Sequence variants of a minibinder against peptidoglycan hydrolase

The starting design was a 68-residue minibinder that laid three strands against its target, a peptidoglycan hydrolase.

Target sequence: MPNRYLTAIYTEGGRALPCIDCWGLTLIARVELFGLPMLSNFGGVTRLTPVSMQRACDTEIQRALEQCEPGPGVIAAAYRGRLLDHVGLLVEVDGRLRVLEINPGSGVSLTPLQKFSDKYSKVVFYRDRNLPIAP

Starting binder sequence: MSLEEFERRVIEEAEKMLGRKLSEEELRKIQSRVSPRRVTAIDLKNKKILIAALNPKGEPIVLIVADQ

A model of the two together, with the target as the first chain:
């Protein structure tokens, strides 16, 4: 099986490997690596303006997730001002957290969390909400 | 899947993706650190990182990404 992540190409609005954007990568990696629920891929929303896409992703985060401490399987949501600018997925490597991400002009990488955070005004971490399992 | 079976599958997929045999040090890291019960990430040569996990369907997932 070829490594679909190594050959990934950043593609604005892309929701499936190999042509994928930061949100799409995060969705797929959450499922494939951590077995977490699929978040919205916005079905055909590749035609939104960049600001509208940022708002849609942030709305889905607020709908489905809750703020948490950083940890493996957690989304790192990077803001520039009030707009969600970038997202990635936390992975632990040798006891330290890195952000699995894809950026324009480069492939998928694992960026040290501090280096990732230094690029933005604010980074907030989100996990799936703990819903009670009622009998 | 047993730990030994998972390790063998991880090694096989990694060598296939890299197009080379893993070094003794890389093999030792895999054999001591990978687990089918969690996502595991291991430094490889040439600024690569191996990520190994067992997906919900019971299939081994092996990814290789750039360090940094």
């Amino acid at each position: 099986m070829p490594n679909r992540y190594l050959t990934a190409i950043y593609t604005e609005g892309g929701r499936a490997l190999p042509c994928i954007d930061c949100w799409g990568l995060t969705l797929i990696a959450r499922v494939e690596l951590f077995g977490l629920p699929m978040l919205s891929n916005f079905g055909g929303v590749t035609r939104l303006t960049p600001v509208s896409m940022q708002r849609a992703c942030d709305t889905e985060i607020q709908r489905a997730l809750e703020q948490c401490e950083p940890g493996p399987g957690v989304i790192a949501a990077a803001y520039r001002g009030r707009l969600l600018d970038h997202v990635g997925l936390l992975v632990e490597v040798d006891g330290r957290l890195r952000v699995l991400e894809i950026n324009p002009g480069s492939g998928v990488s694992l960026t040290p969390l501090q280096k990732f955070s230094d690029k933005y005004s604010k980074v907030v971490f989100y996990r799936d909400r703990n819903l009670p399992i009622a009998p | 899947m047993s730990l030994e079976e998972f390790e063998r599958r991880v090694i096989e997929e990694a060598e296939k993706m890299l197009g080379r045999k893993l070094s003794e040090e890389e093999l030792r890291k895999i054999q001591s650190r990978v687990s089918p019960r969690r996502v595991t990430a291991i430094d490889l040569k040439n600024k690569k990182i191996l990520i190994a996990a067992l997906n919900p369907k019971g299939e081994p997932i092996v990814l290789i990404v750039a360090d940094q």

All structures and outcomes here came from computational prediction, and none was measured in an experiment.

Binder residues Val39, Ile51, Ala53 and Leu63 gathered around target Leu33. Binder Ala41 and Ile49 rested against target Val93, while Ile49, Ile51 and Val65 covered target Leu110. Binder Arg33 and Asp67 formed salt bridges with target Asp94 and Arg98, respectively, and binder Asp43 also lay near Asp94.

Every mutation was in the binder. Each variant was built on and compared with the template, the best design up to that point.

1. Alanine 41 to methionine, with glutamine 68 to leucine, sent computed binding sharply down. Ala41, in the first strand, had touched target Val93, and the terminal Gln68 had shared a backbone hydrogen bond with target Leu110. The variant could not be placed reliably, so the cause remained uncertain.

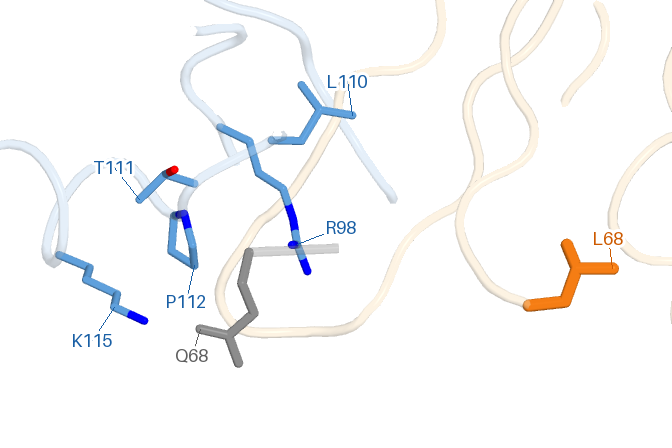
Glutamine 68 to leucine, overlaid on the template's pose, with the old side chain gray, the new one orange, and target residues including Arg98, Leu110 and Pro112 blue. Here and below, any dashes link polar atoms that lie close in one sampled model; some don't hold up in repeat predictions, and the text doesn't count them.

2. Isoleucine 61 to lysine and aspartate 67 to glycine left computed binding about level. Position 61 only grazed the target either way. Gly67 gave up the salt bridge to target Arg98, while binder Gln68 gained a hydrogen bond to target Ser109. The bridge seemed dispensable in this combination.

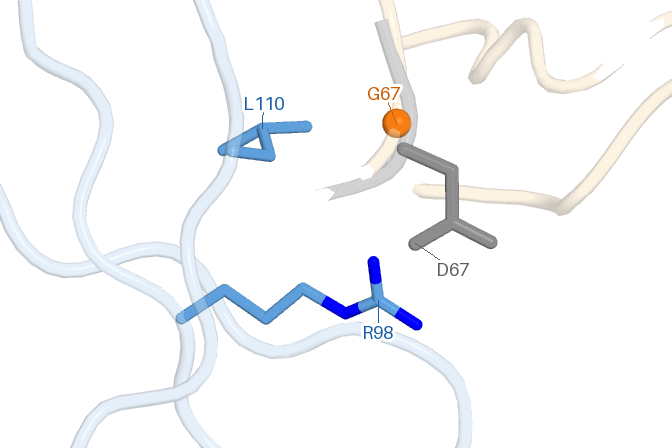
Aspartate 67 to glycine, beside target Arg98 and Leu110.

3. Leucine 63 to tyrosine made little difference in silico. This third-strand residue stayed against target Tyr5 and Leu33 and added hydrogen bonds to target Arg4 and Glu32. Such surface bonds compete with water, which may explain the lack of benefit.

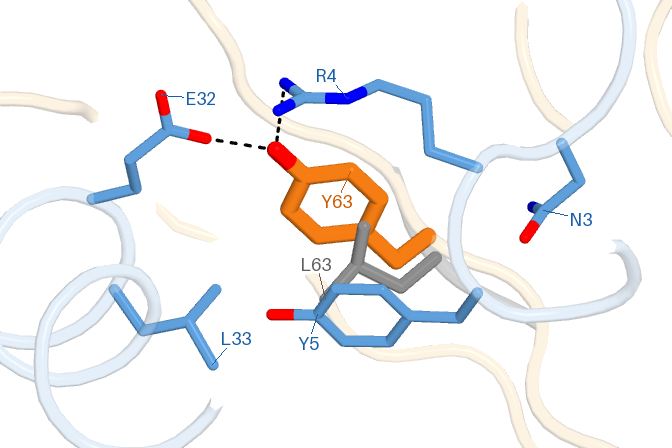
Leucine 63 to tyrosine, among target Arg4, Tyr5, Glu32 and Leu33.

4. A variant with valine 62 to alanine and glutamine 68 to arginine was predicted to bind worse. Val62, in the third strand, had made no consistent contact, whereas the Gln68 backbone had bonded to target Leu110. No dependable arrangement emerged to explain the loss.

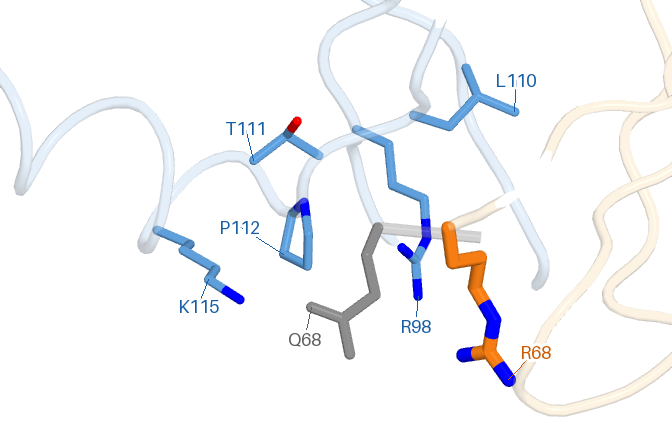
Glutamine 68 to arginine, near target Arg98, Leu110 and Lys115.

5. Methionine 17 to alanine hardly moved computed binding. Met17 had reached from the first helix to target Asn3. Alanine scarcely reached it, and binder Ile64 lost its backbone hydrogen bond to the same residue, suggesting that this edge contributed little.

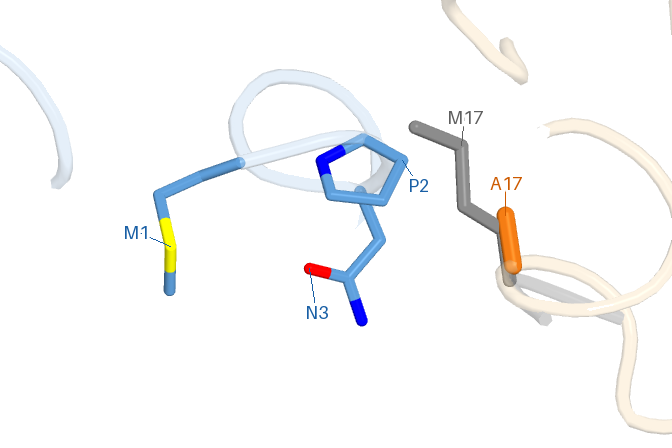
Methionine 17 to alanine, near target Met1, Pro2 and Asn3.

6. Methionine 17 to asparagine, paired with valine 39 to phenylalanine, was predicted to weaken binding. Met17 had met target Asn3, and the loop residue Val39 had nestled against target Leu33 and Phe34. A ring may have crowded that spot, but the modelled complex was too uncertain to show this.

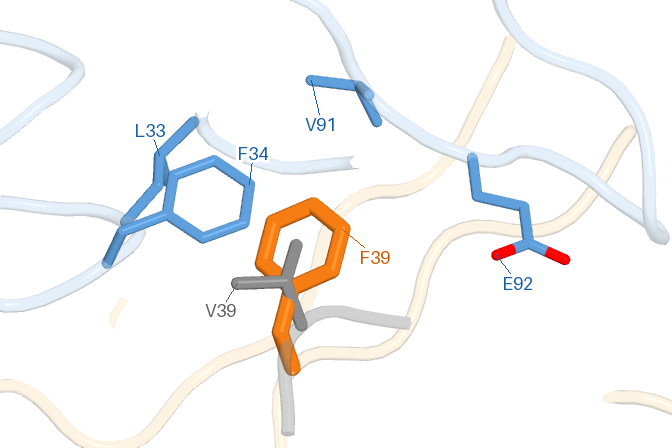
Valine 39 to phenylalanine, beside target Leu33 and Phe34.

7. Alanine 41 to glycine sent computed binding sharply up, and this variant became the template. Packing against target Val93 gave way to backbone hydrogen bonds with target Glu92 and Asp94. Target Asp94 also gained a backbone hydrogen bond from binder Asp43 and a salt bridge from binder Lys29, although binder Val65 left target Val108. Removing the methyl group probably let the backbones approach closely enough to pair as strands do.

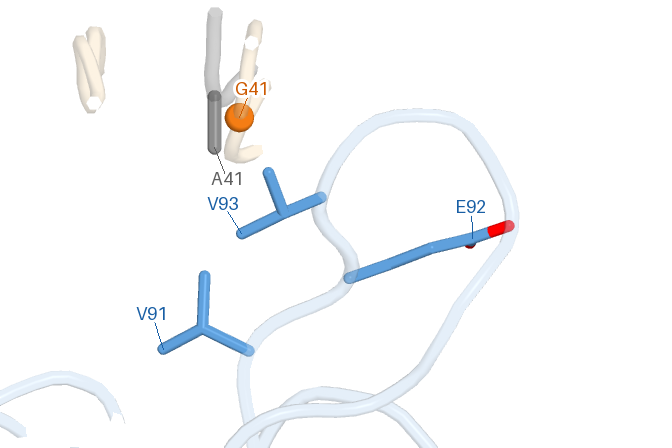
Alanine 41 to glycine, alongside target Val91, Glu92 and Val93.

8. With aspartate 43 to serine and leucine 63 to isoleucine, the variant outperformed the template in silico, and both mutations were carried forward. Asp43 had held a negative charge beside target Asp94. Serine kept the backbone hydrogen bond and added another hydrogen bond to that residue, plausibly turning repulsion into attraction, though binder Lys29 lost its salt bridge. Ile63 touched target Tyr5 and Leu33, where the template's leucine had reached only Tyr5. Neither mutation could be credited alone.

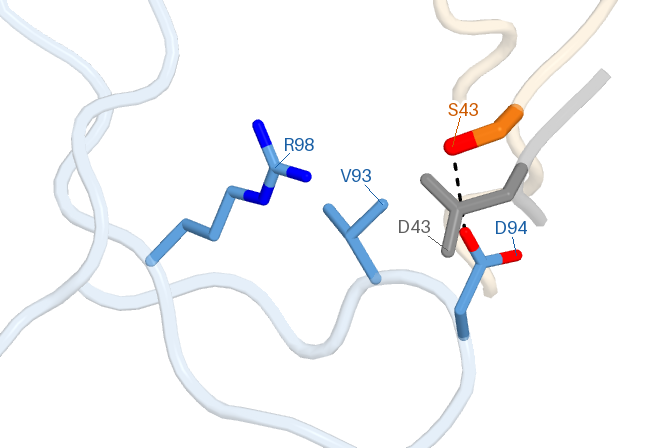
Aspartate 43 to serine, with target Val93, Asp94 and Arg98.

9. Alanine 66 to lysine was predicted to bind about as well as the template. Both side chains merely brushed target Leu6 and the strand from Val108 to Leu110, so the lysine presumably had room to face solvent.

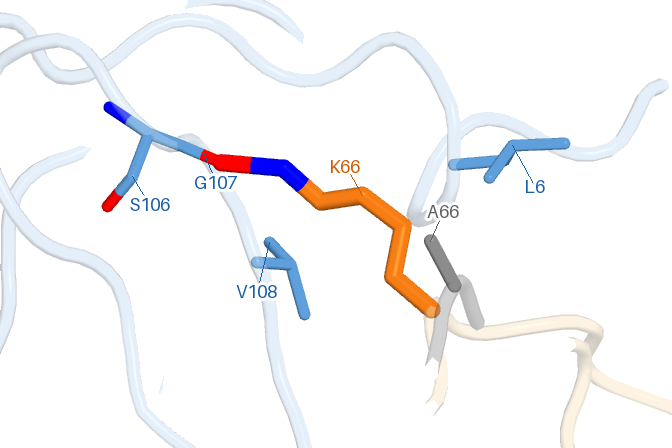
Alanine 66 to lysine, near target Leu6, Ser106 and Val108.

10. Isoleucine 49 to phenylalanine and isoleucine 51 to tyrosine were together predicted to weaken binding greatly. Both sat in the second strand, facing the target's hydrophobic patch. Phe49 retained target Val93 and Leu110 and added Arg98, while Tyr51 traded target Leu110 for Val93. The rings were perhaps too bulky for this close fit, though their effects were not separated.

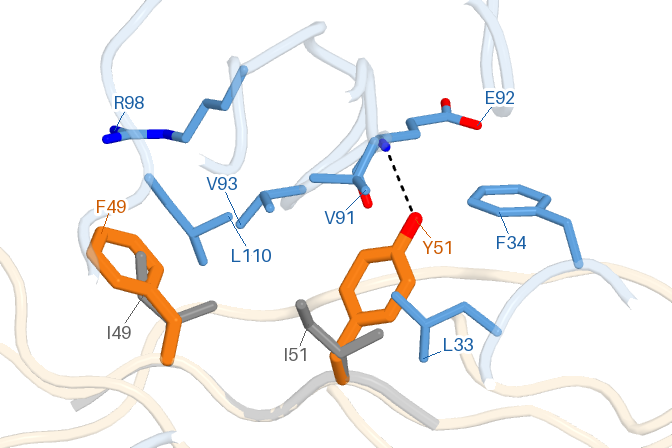
Isoleucine 51 to tyrosine and isoleucine 49 to phenylalanine, facing target Leu33, Val91, Val93 and Leu110.

11. Glycine 41 to alanine, with alanine 53 to lysine, lowered computed binding. Ala41 again touched target Val93 and lost the backbone bond to target Glu92, keeping the one to Asp94. Lys53 stayed against target Leu33 and bonded to its backbone. Given variant 7, the restored methyl group was the likelier cause, but lysine may have contributed.

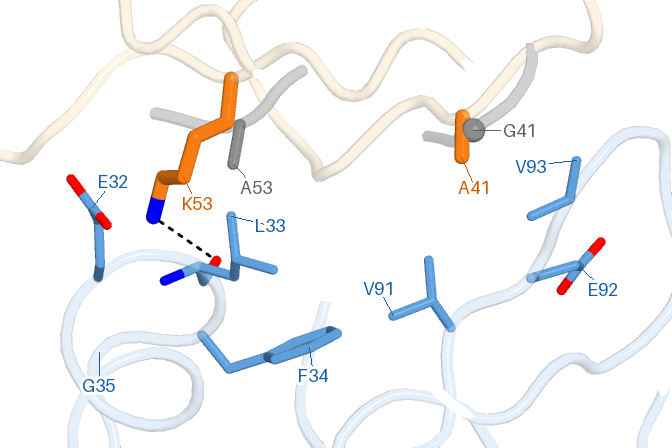
Glycine 41 to alanine and alanine 53 to lysine, with target Leu33, Glu92 and Val93.

12. The variant carrying isoleucine 51 to phenylalanine and glutamine 68 to isoleucine underperformed badly in silico. Phe51 picked up target Val93 but let go of Leu33, whereas Ile68 met target Ser109 as glutamine had. The contacts therefore pointed toward position 51, without proving it responsible.

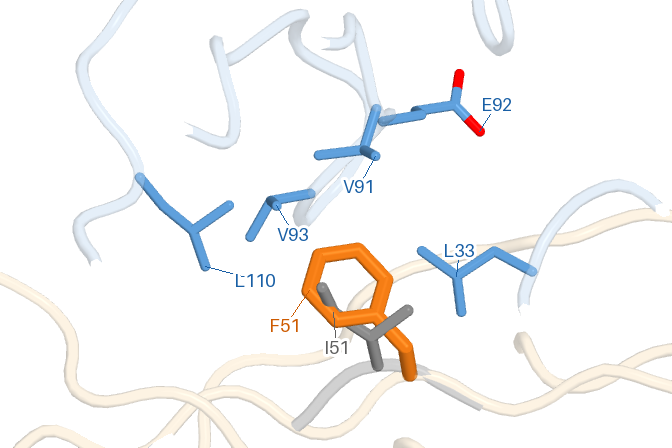
Isoleucine 51 to phenylalanine, among target Leu33, Val91, Val93 and Leu110.

13. After isoleucine 61 to histidine, computed binding held steady. A glancing contact became packing and a hydrogen bond with target Glu32. Binder Pro56 and Gln68 lost their contacts with target Gly35 and Ser109, possibly offsetting that gain.

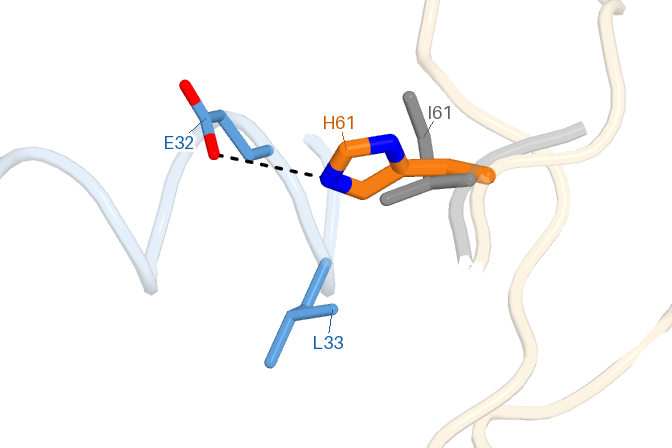
Isoleucine 61 to histidine, beside target Glu32 and Leu33.

14. Methionine 17 to valine roughly matched the template in silico. The shorter, branched side chain still lay against target Asn3, so methionine's length appeared unnecessary.

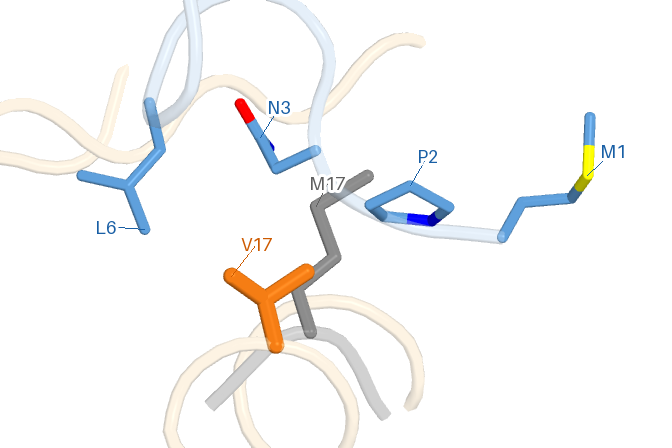
Methionine 17 to valine, near target Met1, Asn3 and Leu6.

15. Glutamine 68 to serine had little predicted effect on binding. Serine dropped the contact with target Ser109 and found no lasting replacement, implying that the interface did not depend on this terminal side chain.

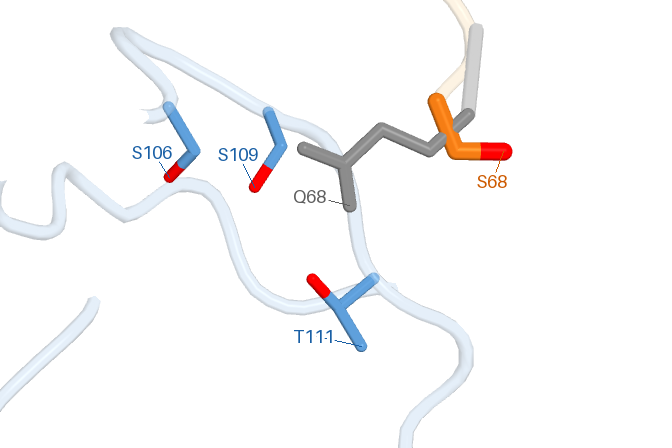
Glutamine 68 to serine, near target Ser106, Ser109 and Thr111.

16. Isoleucine 51 to tryptophan was predicted to bind far worse. Tryptophan kept target Val91 and Leu110, reached Val93 and hydrogen-bonded to the Glu92 backbone, but lost Leu33. This lone mutation showed that position 51 itself was sensitive. Each aromatic residue tried there had surrendered either target Leu33 or Leu110, suggesting that isoleucine's compact shape bridged them better.

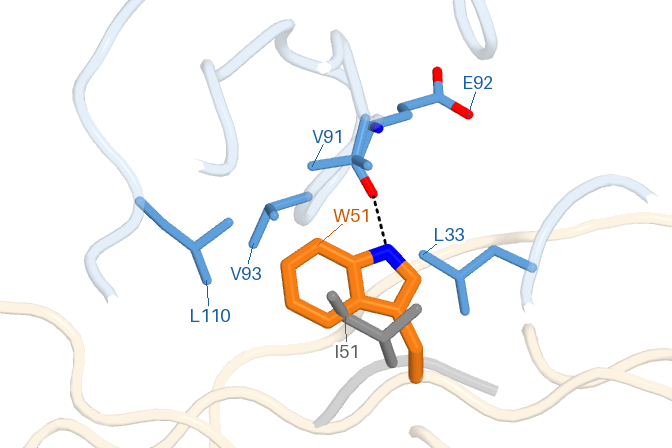
Isoleucine 51 to tryptophan, among target Leu33, Val91, Glu92 and Leu110.

17. With alanine 66 to leucine and glutamine 68 to phenylalanine, computed binding fell steeply. Ala66 had skimmed the target and Gln68 had met target Ser109, but neither replacement held a contact. The binder shifted, parting its Ile51 from target Leu33 and its Pro56 from target Gly35. The more hydrophobic tail may have favored a placement that disturbed the central packing.

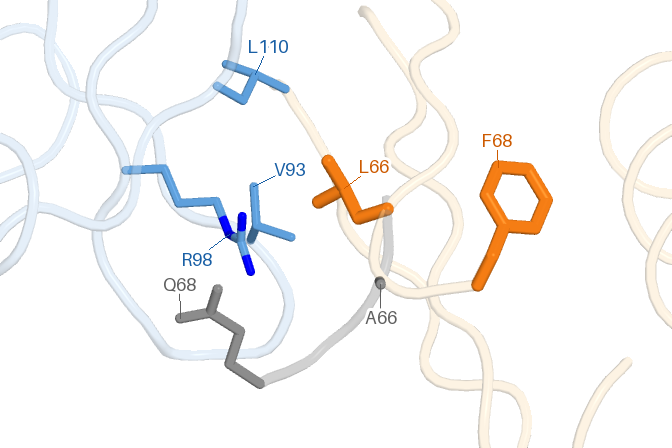
Glutamine 68 to phenylalanine and alanine 66 to leucine, with the template overlaid on the new pose near target Val93, Arg98 and Leu110.

18. Methionine 17 to glutamine left predicted binding essentially unchanged. Glutamine kept the contact with target Asn3 and added a hydrogen bond to it. Like alanine and valine, it suggested a tolerant position at the rim.

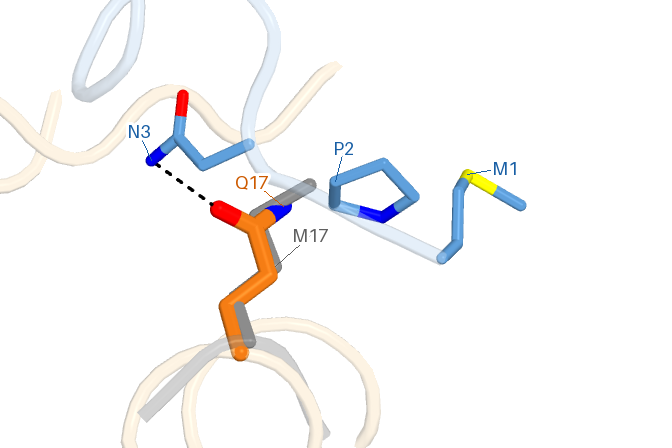
Methionine 17 to glutamine, beside target Met1, Pro2 and Asn3.

The best design overall was variant 8, which carried alanine 41 to glycine, aspartate 43 to serine and leucine 63 to isoleucine. Its interface was modelled with confidence, and it was predicted to bind far better than the starting design.

Final binder sequence: MSLEEFERRVIEEAEKMLGRKLSEEELRKIQSRVSPRRVTGISLKNKKILIAALNPKGEPIVIIVADQ

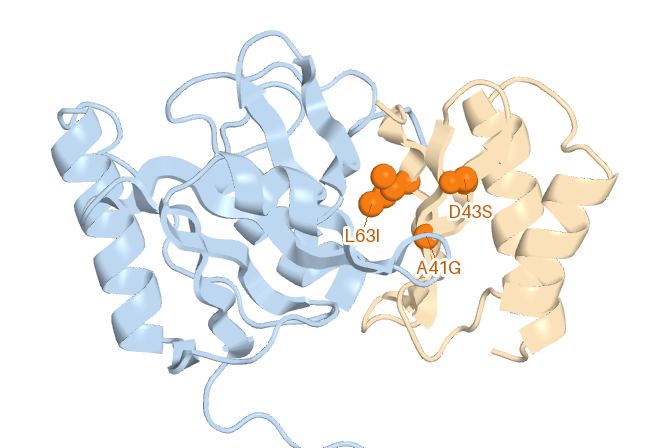
The whole final complex, with the target pale blue, the binder pale orange and the side chains that differ from the start as orange spheres.

The predictions favored a binder that brought its backbone close to target Glu92 and Asp94. That meant glycine at binder position 41, and probably a small, neutral hydrogen-bonding residue at 43, although serine was tested only alongside Ile63. They also favored compact aliphatic side chains over the target's hydrophobic patch, above all binder Ile51 across target Leu33, Val91 and Leu110. Binder Val39, Ile49, Ala53, Ile63 and Val65 completed that surface, flanked by salt bridges from Arg33 and Asp67.

Binder position 17 accepted varied side chains, and extra hydrogen bonds from 17, 61 or 63 brought no clear computed gain. The predictions argued against a side chain at 41 and aromatic rings at 51 and, less certainly, against a negative charge beside target Asp94 or bulky hydrophobic residues in the binder's tail.